Biochemist: The target is endoribonuclease L-PSP from Leptospirillum: MNSDHQGAGFPKPVGPYSIFREAEGWIFLSGQIGLDPSTGKIVEGGVEAETRRILSNMEGIFLQAGIGWENCLKMTIYLVDMQDFEKVNEVYGRTLREPFPARSTVGVSALPKGARIEMEAIARKPAP

The starting design is a 71-residue minibinder: GPMTFLEEFRALLLELIRDIQTGKGTVAQVRRLQRIARRLYKEADPDAKSVIKVAQRQLRKLLRQARRRAQ

Computed backbone of the complex, before any changes:
Amino acid sequence: MNSDHQGAGFPKPVGPYSIFREAEGWIFLSGQIGLDPSTGKIVEGGVEAETRRILSNMEGIFLQAGIGWENCLKMTIYLVDMQDFEKVNEVYGRTLREPFPARSTVGVSALPKGARIEMEAIARKPAP
Amino acid sequence: GPMTFLEEFRALLLELIRDIQTGKGTVAQVRRLQRIARRLYKEADPDAKSVIKVAQRQLRKLLRQARRRAQ
Repeated sequence: MNSDHQGAGFPKPVGPYSIFREAEGWIFLSGQIGLDPSTGKIVEGGVEAETRRILSNMEGIFLQAGIGWENCLKMTIYLVDMQDFEKVNEVYGRTLREPFPARSTVGVSALPKGARIEMEAIARKPAP
Repeated sequence: GPMTFLEEFRALLLELIRDIQTGKGTVAQVRRLQRIARRLYKEADPDAKSVIKVAQRQLRKLLRQARRRAQ
């Protein structure tokens, strides 16, 4: 296999943090921005494209952890421009299914690498 | 609406992960999902390809686990 398989379909950390940590069945994801796992750059296409990329990256991280969207309990969404909320909701709603995680959406002044959106998640593995 | 093939594949994979962890999964079941993943990968868009790559890594791990139990 070539070296791009080491990224496992989601970006590698670019600093002193883990992509996710697990303890006692709890899974905590680092904040995800719309990075193409193969290039490490923010995808083109604005907030909609960034949202799709984040959700697919998170899906890969969940799968690596052995869980799915139904195990996500909390989602936090950070937006540079709250006018993007409806666009984000549309993409989000097409990707996730009930039961939806509890969710907060907040405005921020800036995000890393000029991202327009960042998401982080808390999940719980099902009991064996 | 009906689940897509990718959604159905993910559900099967998560079930197989649980089965392997509890001693129930088989080499044959892992091999079947590997074949499905290969077919899905060929038709997948870039976002889906990323997820399927993760699935393929998980399936390789599960194959090793299932083989150890078959010995």

How does it sit?

Structural biologist: All structures and outcomes here are computed predictions, not measurements. The binder uses helices 1 and 3. Its L13, L14 and V54 gather around target L63, while its E7, R10 and D47 form salt bridges with target R97, E59 and R53, respectively.

Biochemist: Binder P46, in helix 3, only grazes target R53. Is the mutation P46Y likely to hurt?

Structural biologist: Yes, it likely does. The candidate has no reliable placement, which so faint an original contact doesn't explain.

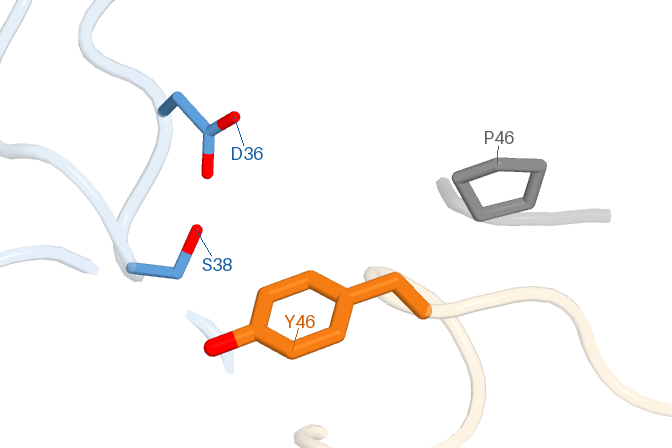
P46Y near target D36 and S38, with the old side chain gray, the new one orange and target residues blue. In every panel, a dashed line is a polar contact in that particular model; the discussion ignores those that don't recur across predictions.

Biochemist: Binder D47 pairs with target R53 and touches S56; binder V51 rests on target S56 and E59. Is D47Y/V51T beneficial, detrimental or neutral?

Structural biologist: Detrimental, as predicted here, and the docking becomes uncertain. Tyrosine's bulk or threonine's polarity could be responsible.

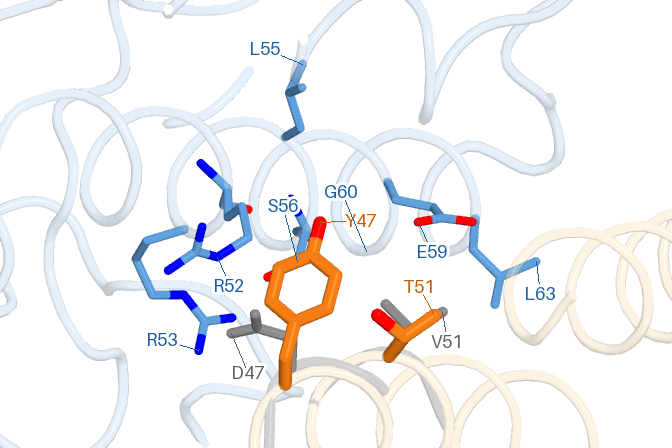
D47Y/V51T overlaid on the earlier pose, with target R53, S56 and E59.

Biochemist: Binder R10 pairs with target E59, and binder V54 nestles among target G9, F10, G60, L63 and Q64. What's R10D/V54R likely to do to binding?

Structural biologist: Likely diminish it. No clear pose emerges. Aspartate may repel target E59, and arginine may not fit valine's niche.

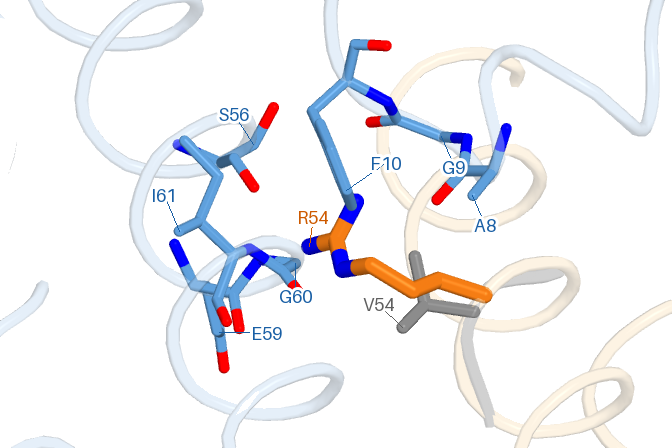
V54R overlaid on the earlier pose, with target G9, F10 and G60.

Biochemist: D47S/R57V replaces the partner of target R53 and an arginine lying against target A8. What happens to binding?

Structural biologist: Predicted binding decreases, with no settled arrangement. Both side chains get shorter, so either might lose its reach.

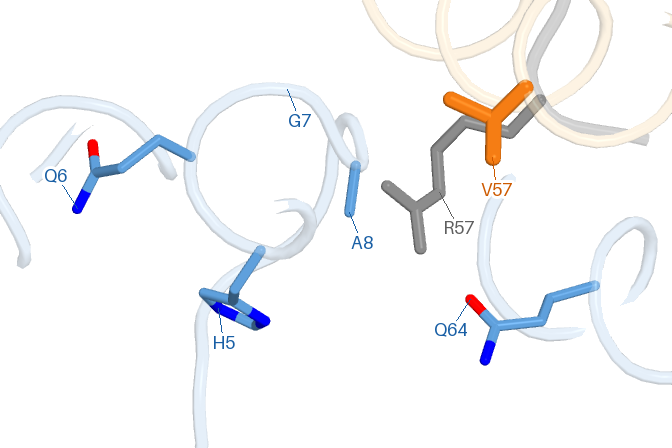
R57V with target G7, A8 and Q64.

Biochemist: Binder L13, in helix 1, touches target L63. Does L13K/D47P, which also removes the bridge to target R53, improve binding, or is it a liability?

Structural biologist: It's a predicted liability, and the contacts are unresolved. Lysine brings charge to a greasy contact, and proline might distort helix 3.

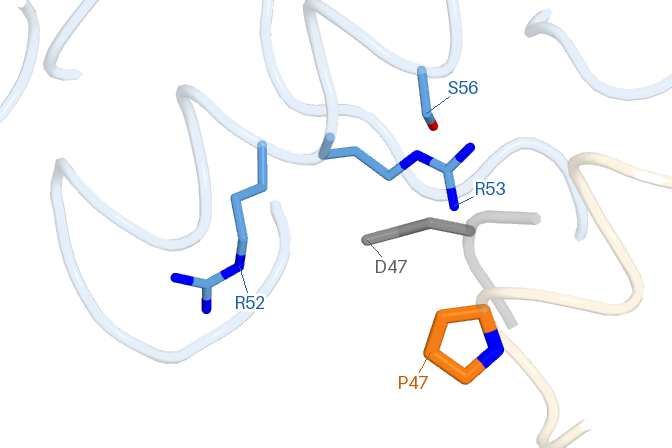
D47P overlaid on the earlier pose, with target R52, R53 and S56.

Biochemist: Evaluate L13W alone, at that same contact with target L63: better binder, worse or equivalent?

Structural biologist: A worse binder in the prediction, without a dependable pose. Tryptophan may be too large for leucine's place.

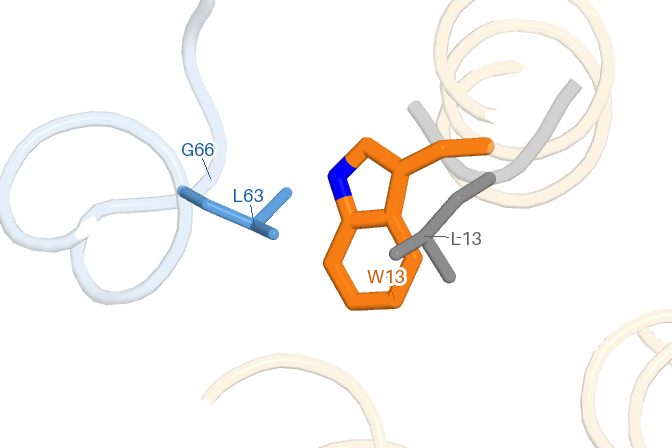
L13W overlaid on the earlier pose, with target L63 and G66.

Biochemist: Binder R18 has no consistent partner, while V54 fills the niche by target G60. Would R18I/V54F hurt the interaction?

Structural biologist: Yes, probably. The binder's position becomes unclear. Crowding by phenylalanine is plausible, though R18I may contribute.

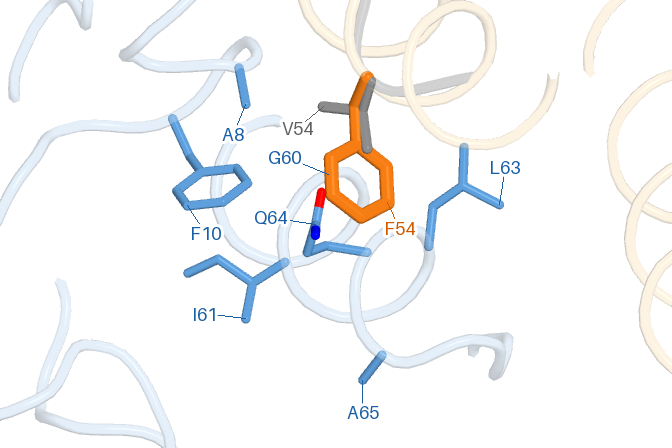
V54F overlaid on the earlier pose, with target F10, G60 and L63.

Biochemist: Binder I17, in helix 1, just brushes target G66. How would you label I17T?

Structural biologist: Detrimental, by prediction, with no convincing fit. Threonine is smaller and more polar, so this position may need a larger nonpolar surface.

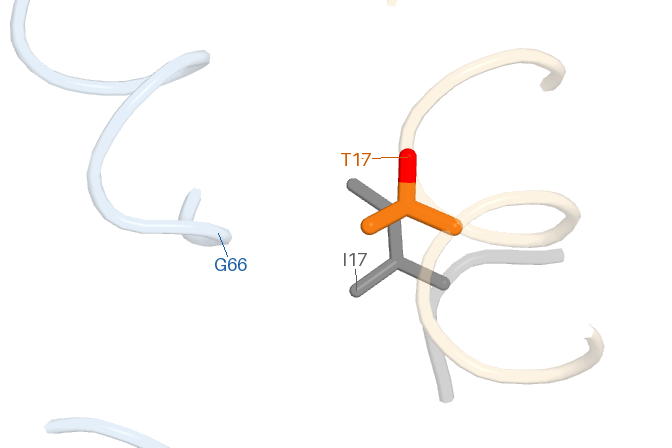
I17T with target G66.

Biochemist: What should R10Y do, given that the arginine lies against target E59 and pairs with its charge?

Structural biologist: Likely weaken binding. No trustworthy pose remains, perhaps because tyrosine cannot supply arginine's charge or flexible hydrogen bonding.

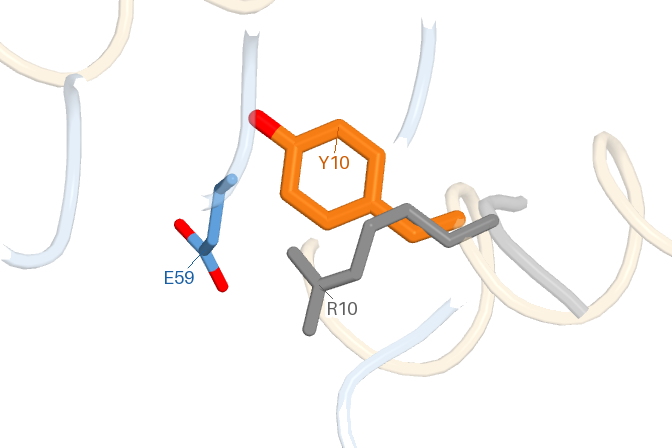
R10Y with target E59.

Biochemist: Binder L14 covers target L63, G66 and I67, and binder V54 meets that same L63. What happens with L14V/V54L?

Structural biologist: Binding is expected to drop, and the placement is doubtful. Both mutations stay hydrophobic, which suggests that shape matters at one or both sites.

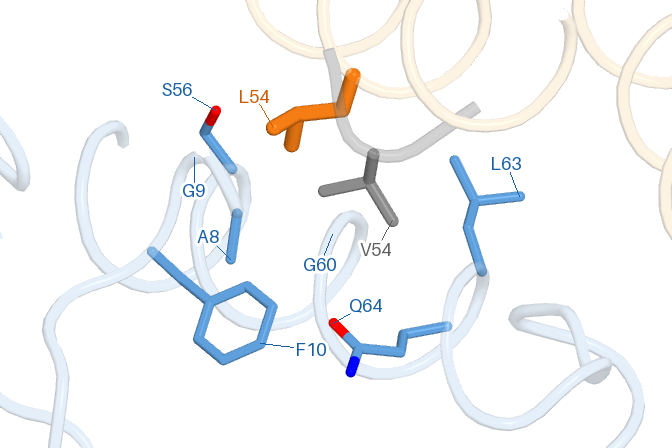
V54L with target F10, G60 and L63.

Biochemist: L14R/V51I changes that leucine and the valine against target S56 and E59. Improvement or liability?

Structural biologist: A liability as modelled, with no firm docking. Arginine may suit the nonpolar patch poorly, or isoleucine may crowd helix 3's contact.

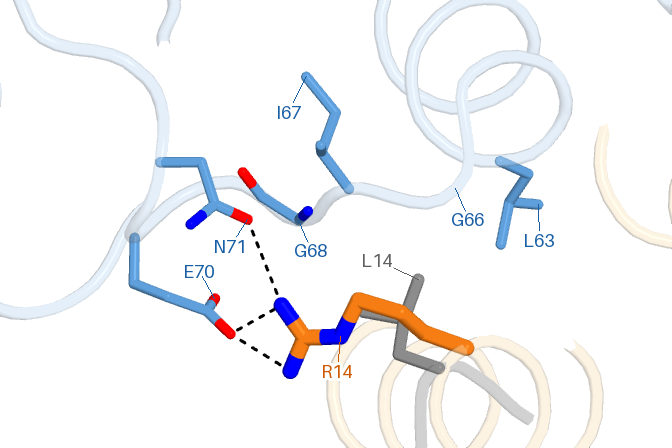
L14R with target L63, G66 and I67.

Biochemist: Binder Q58 hydrogen-bonds to the backbone of target L63 and Q64, and binder D47 bridges to target R53. Is D47L/Q58S better, worse or equivalent?

Structural biologist: Predicted to be worse, with an ill-defined interface. Serine may fall short of that backbone, but the two effects can't be separated.

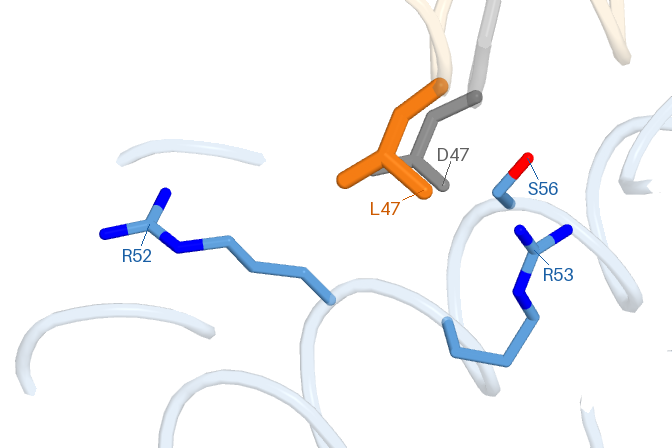
D47L with target R52, R53 and S56.

Biochemist: Binder V54 and Q58 both contact target L63 and Q64. Is V54Y/Q58H likely to do harm?

Structural biologist: Yes, it likely is, and the pose is uncertain. Tyrosine could overfill the niche, or histidine could miss the backbone bonds. The starting design remains the running best.

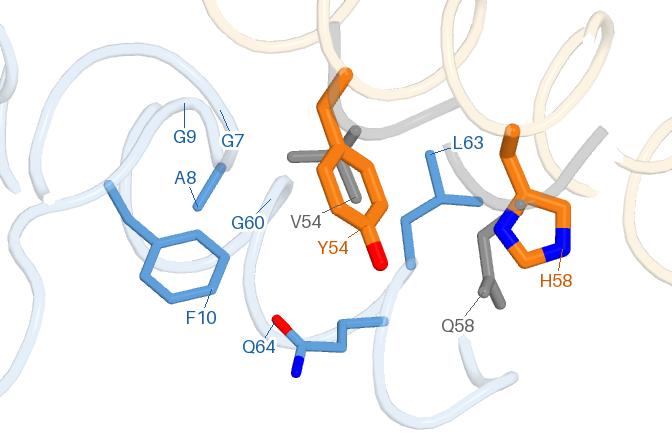
V54Y/Q58H with target F10, G60, L63 and Q64.

Biochemist: Binder K53, in helix 3, makes no lasting target contact. Is K53I beneficial, detrimental or neutral?

Structural biologist: Beneficial, by a large predicted margin. Isoleucine settles against target G9, where the lack of a side chain probably lets a nonpolar group approach the backbone. This becomes the running best.

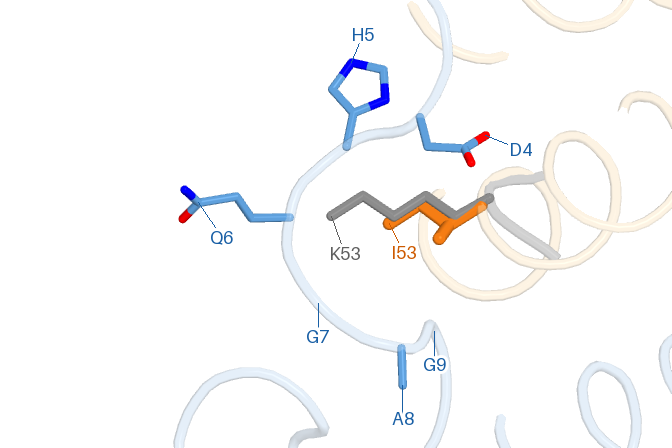
K53I with target G7, A8 and G9.

Biochemist: With K53I kept, what's I17M/D47L likely to do? The old residues skim target G66 and pair with target R53.

Structural biologist: Likely enhance binding. Binder M17 presses on target G66. Binder L47 lies along target R52, R53 and S56, with a backbone hydrogen bond to that serine, although binder Q58 loses its bond to target L63. Leucine may suit the arginines' hydrocarbon stems, but neither mutation can take sole credit. Both carry forward.

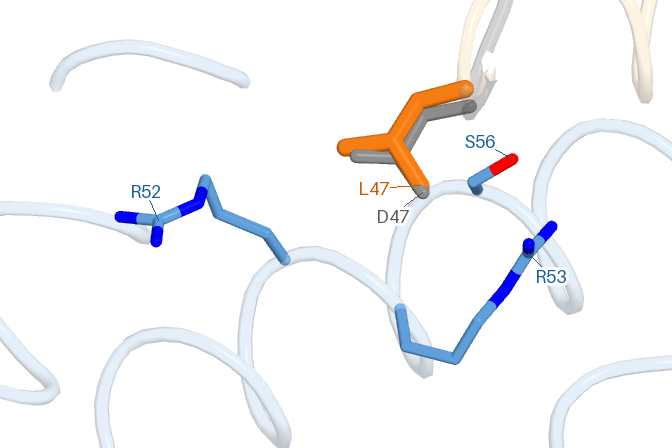
D47L with target R52, R53 and S56.

Biochemist: Binder E7 bridges to target R97, and binder R18 now grazes target P126. What happens if I introduce E7M/R18I?

Structural biologist: Predicted binding falls sharply, leaving no credible pose. This arrangement may depend on the bridge, or R18I may be costly itself. Neither is kept.

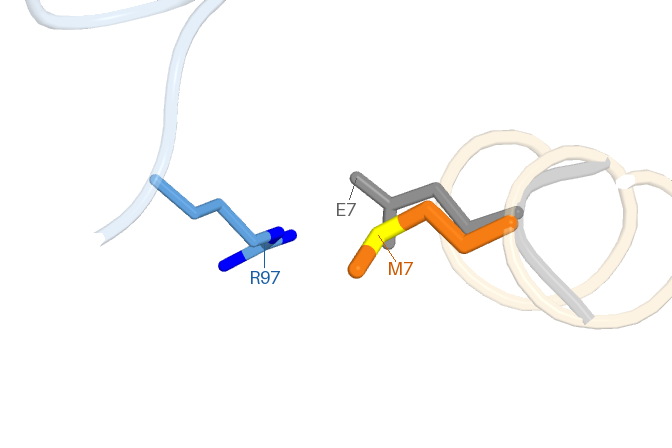
E7M overlaid on the earlier pose, with target R97.

Biochemist: Binder L47 lies along target R52, R53 and S56, and binder V51 touches target E59. Does L47D/V51I help, or is it a liability?

Structural biologist: It's predicted to be a liability. Aspartate regains the bridge to target R53 and touches S56, while isoleucine still meets target E59. The bridge may not repay leucine's lost packing, though V51I could also matter. The running best stands.

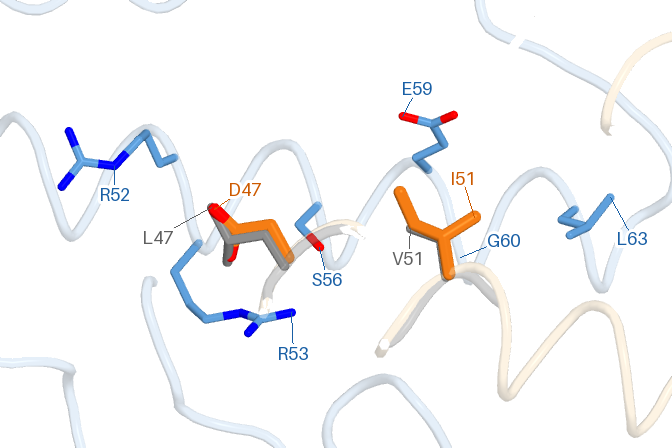
L47D/V51I with target R52, R53, S56 and E59.

Biochemist: Binder L16 has no regular target contact, and its neighbour M17 rests on target G66. Evaluate L16I/M17I.

Structural biologist: A far better predicted binder, and the new running best. The pose shifts: the restored I17 meets target L63 and I67, while binder I16 only brushes target L63. Binder R10 leaves target E59 to hydrogen-bond with the backbone of target R94 and T95, close to the like-charged R97, and binder E7 loses its bridge. Helix 1 may be seating better, though neither mutation is isolated.

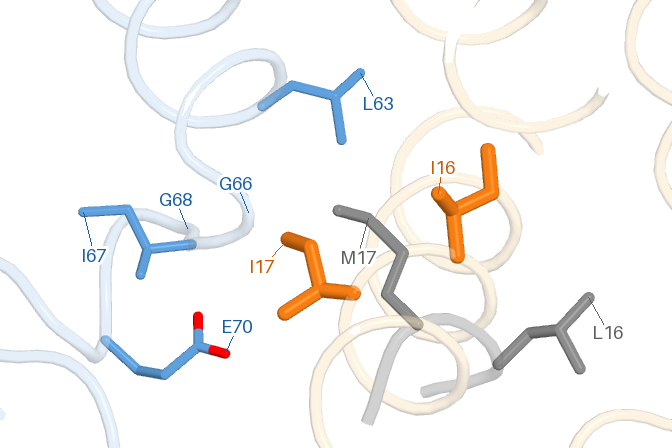
L16I/M17I with target L63, G66 and I67, the old binder overlaid on the new pose.

Biochemist: Which candidate is best overall?

Structural biologist: That one, carrying L16I/D47L/K53I. It is predicted to be far better than the start, with a confidently modelled interface. Its sequence is: GPMTFLEEFRALLLEIIRDIQTGKGTVAQVRRLQRIARRLYKEADPLAKSVIIVAQRQLRKLLRQARRRAQ

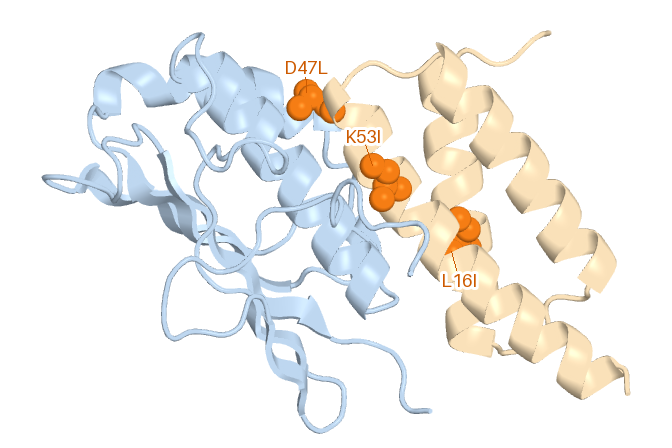
The final complex, target pale blue and binder pale orange, with side chains that differ from the start as orange spheres.

Biochemist: So what does this target want from a binder?

Structural biologist: The predictions favor moderately sized aliphatic side chains, bordered by hydrogen bonds. On helix 3, that means valine at 54 in the niche by target F10, G60 and L63, valine at 51, and probably leucine at 47 along target R52 and R53. Isoleucine at 53 is the only gain shown by a lone mutation, though it isn't among the final pose's main contacts. Binder S50 bonds to target R53, binder R57 to target A8 and Q64, and binder Q58 to the target backbone at L63 and Q64.

On helix 1, they favor nonpolar L13, I17 and I20 across target E59, L63, G66 and I67, with binder R10 and Q21 reaching the target's backbone. None of the starting salt bridges survives in the best design.

They disfavor tryptophan at binder position 13, threonine at 17, and tyrosine at 10 or 46. Every larger replacement for binder V54 also fares worse, though always alongside another mutation, so keeping that side chain small is the safer reading.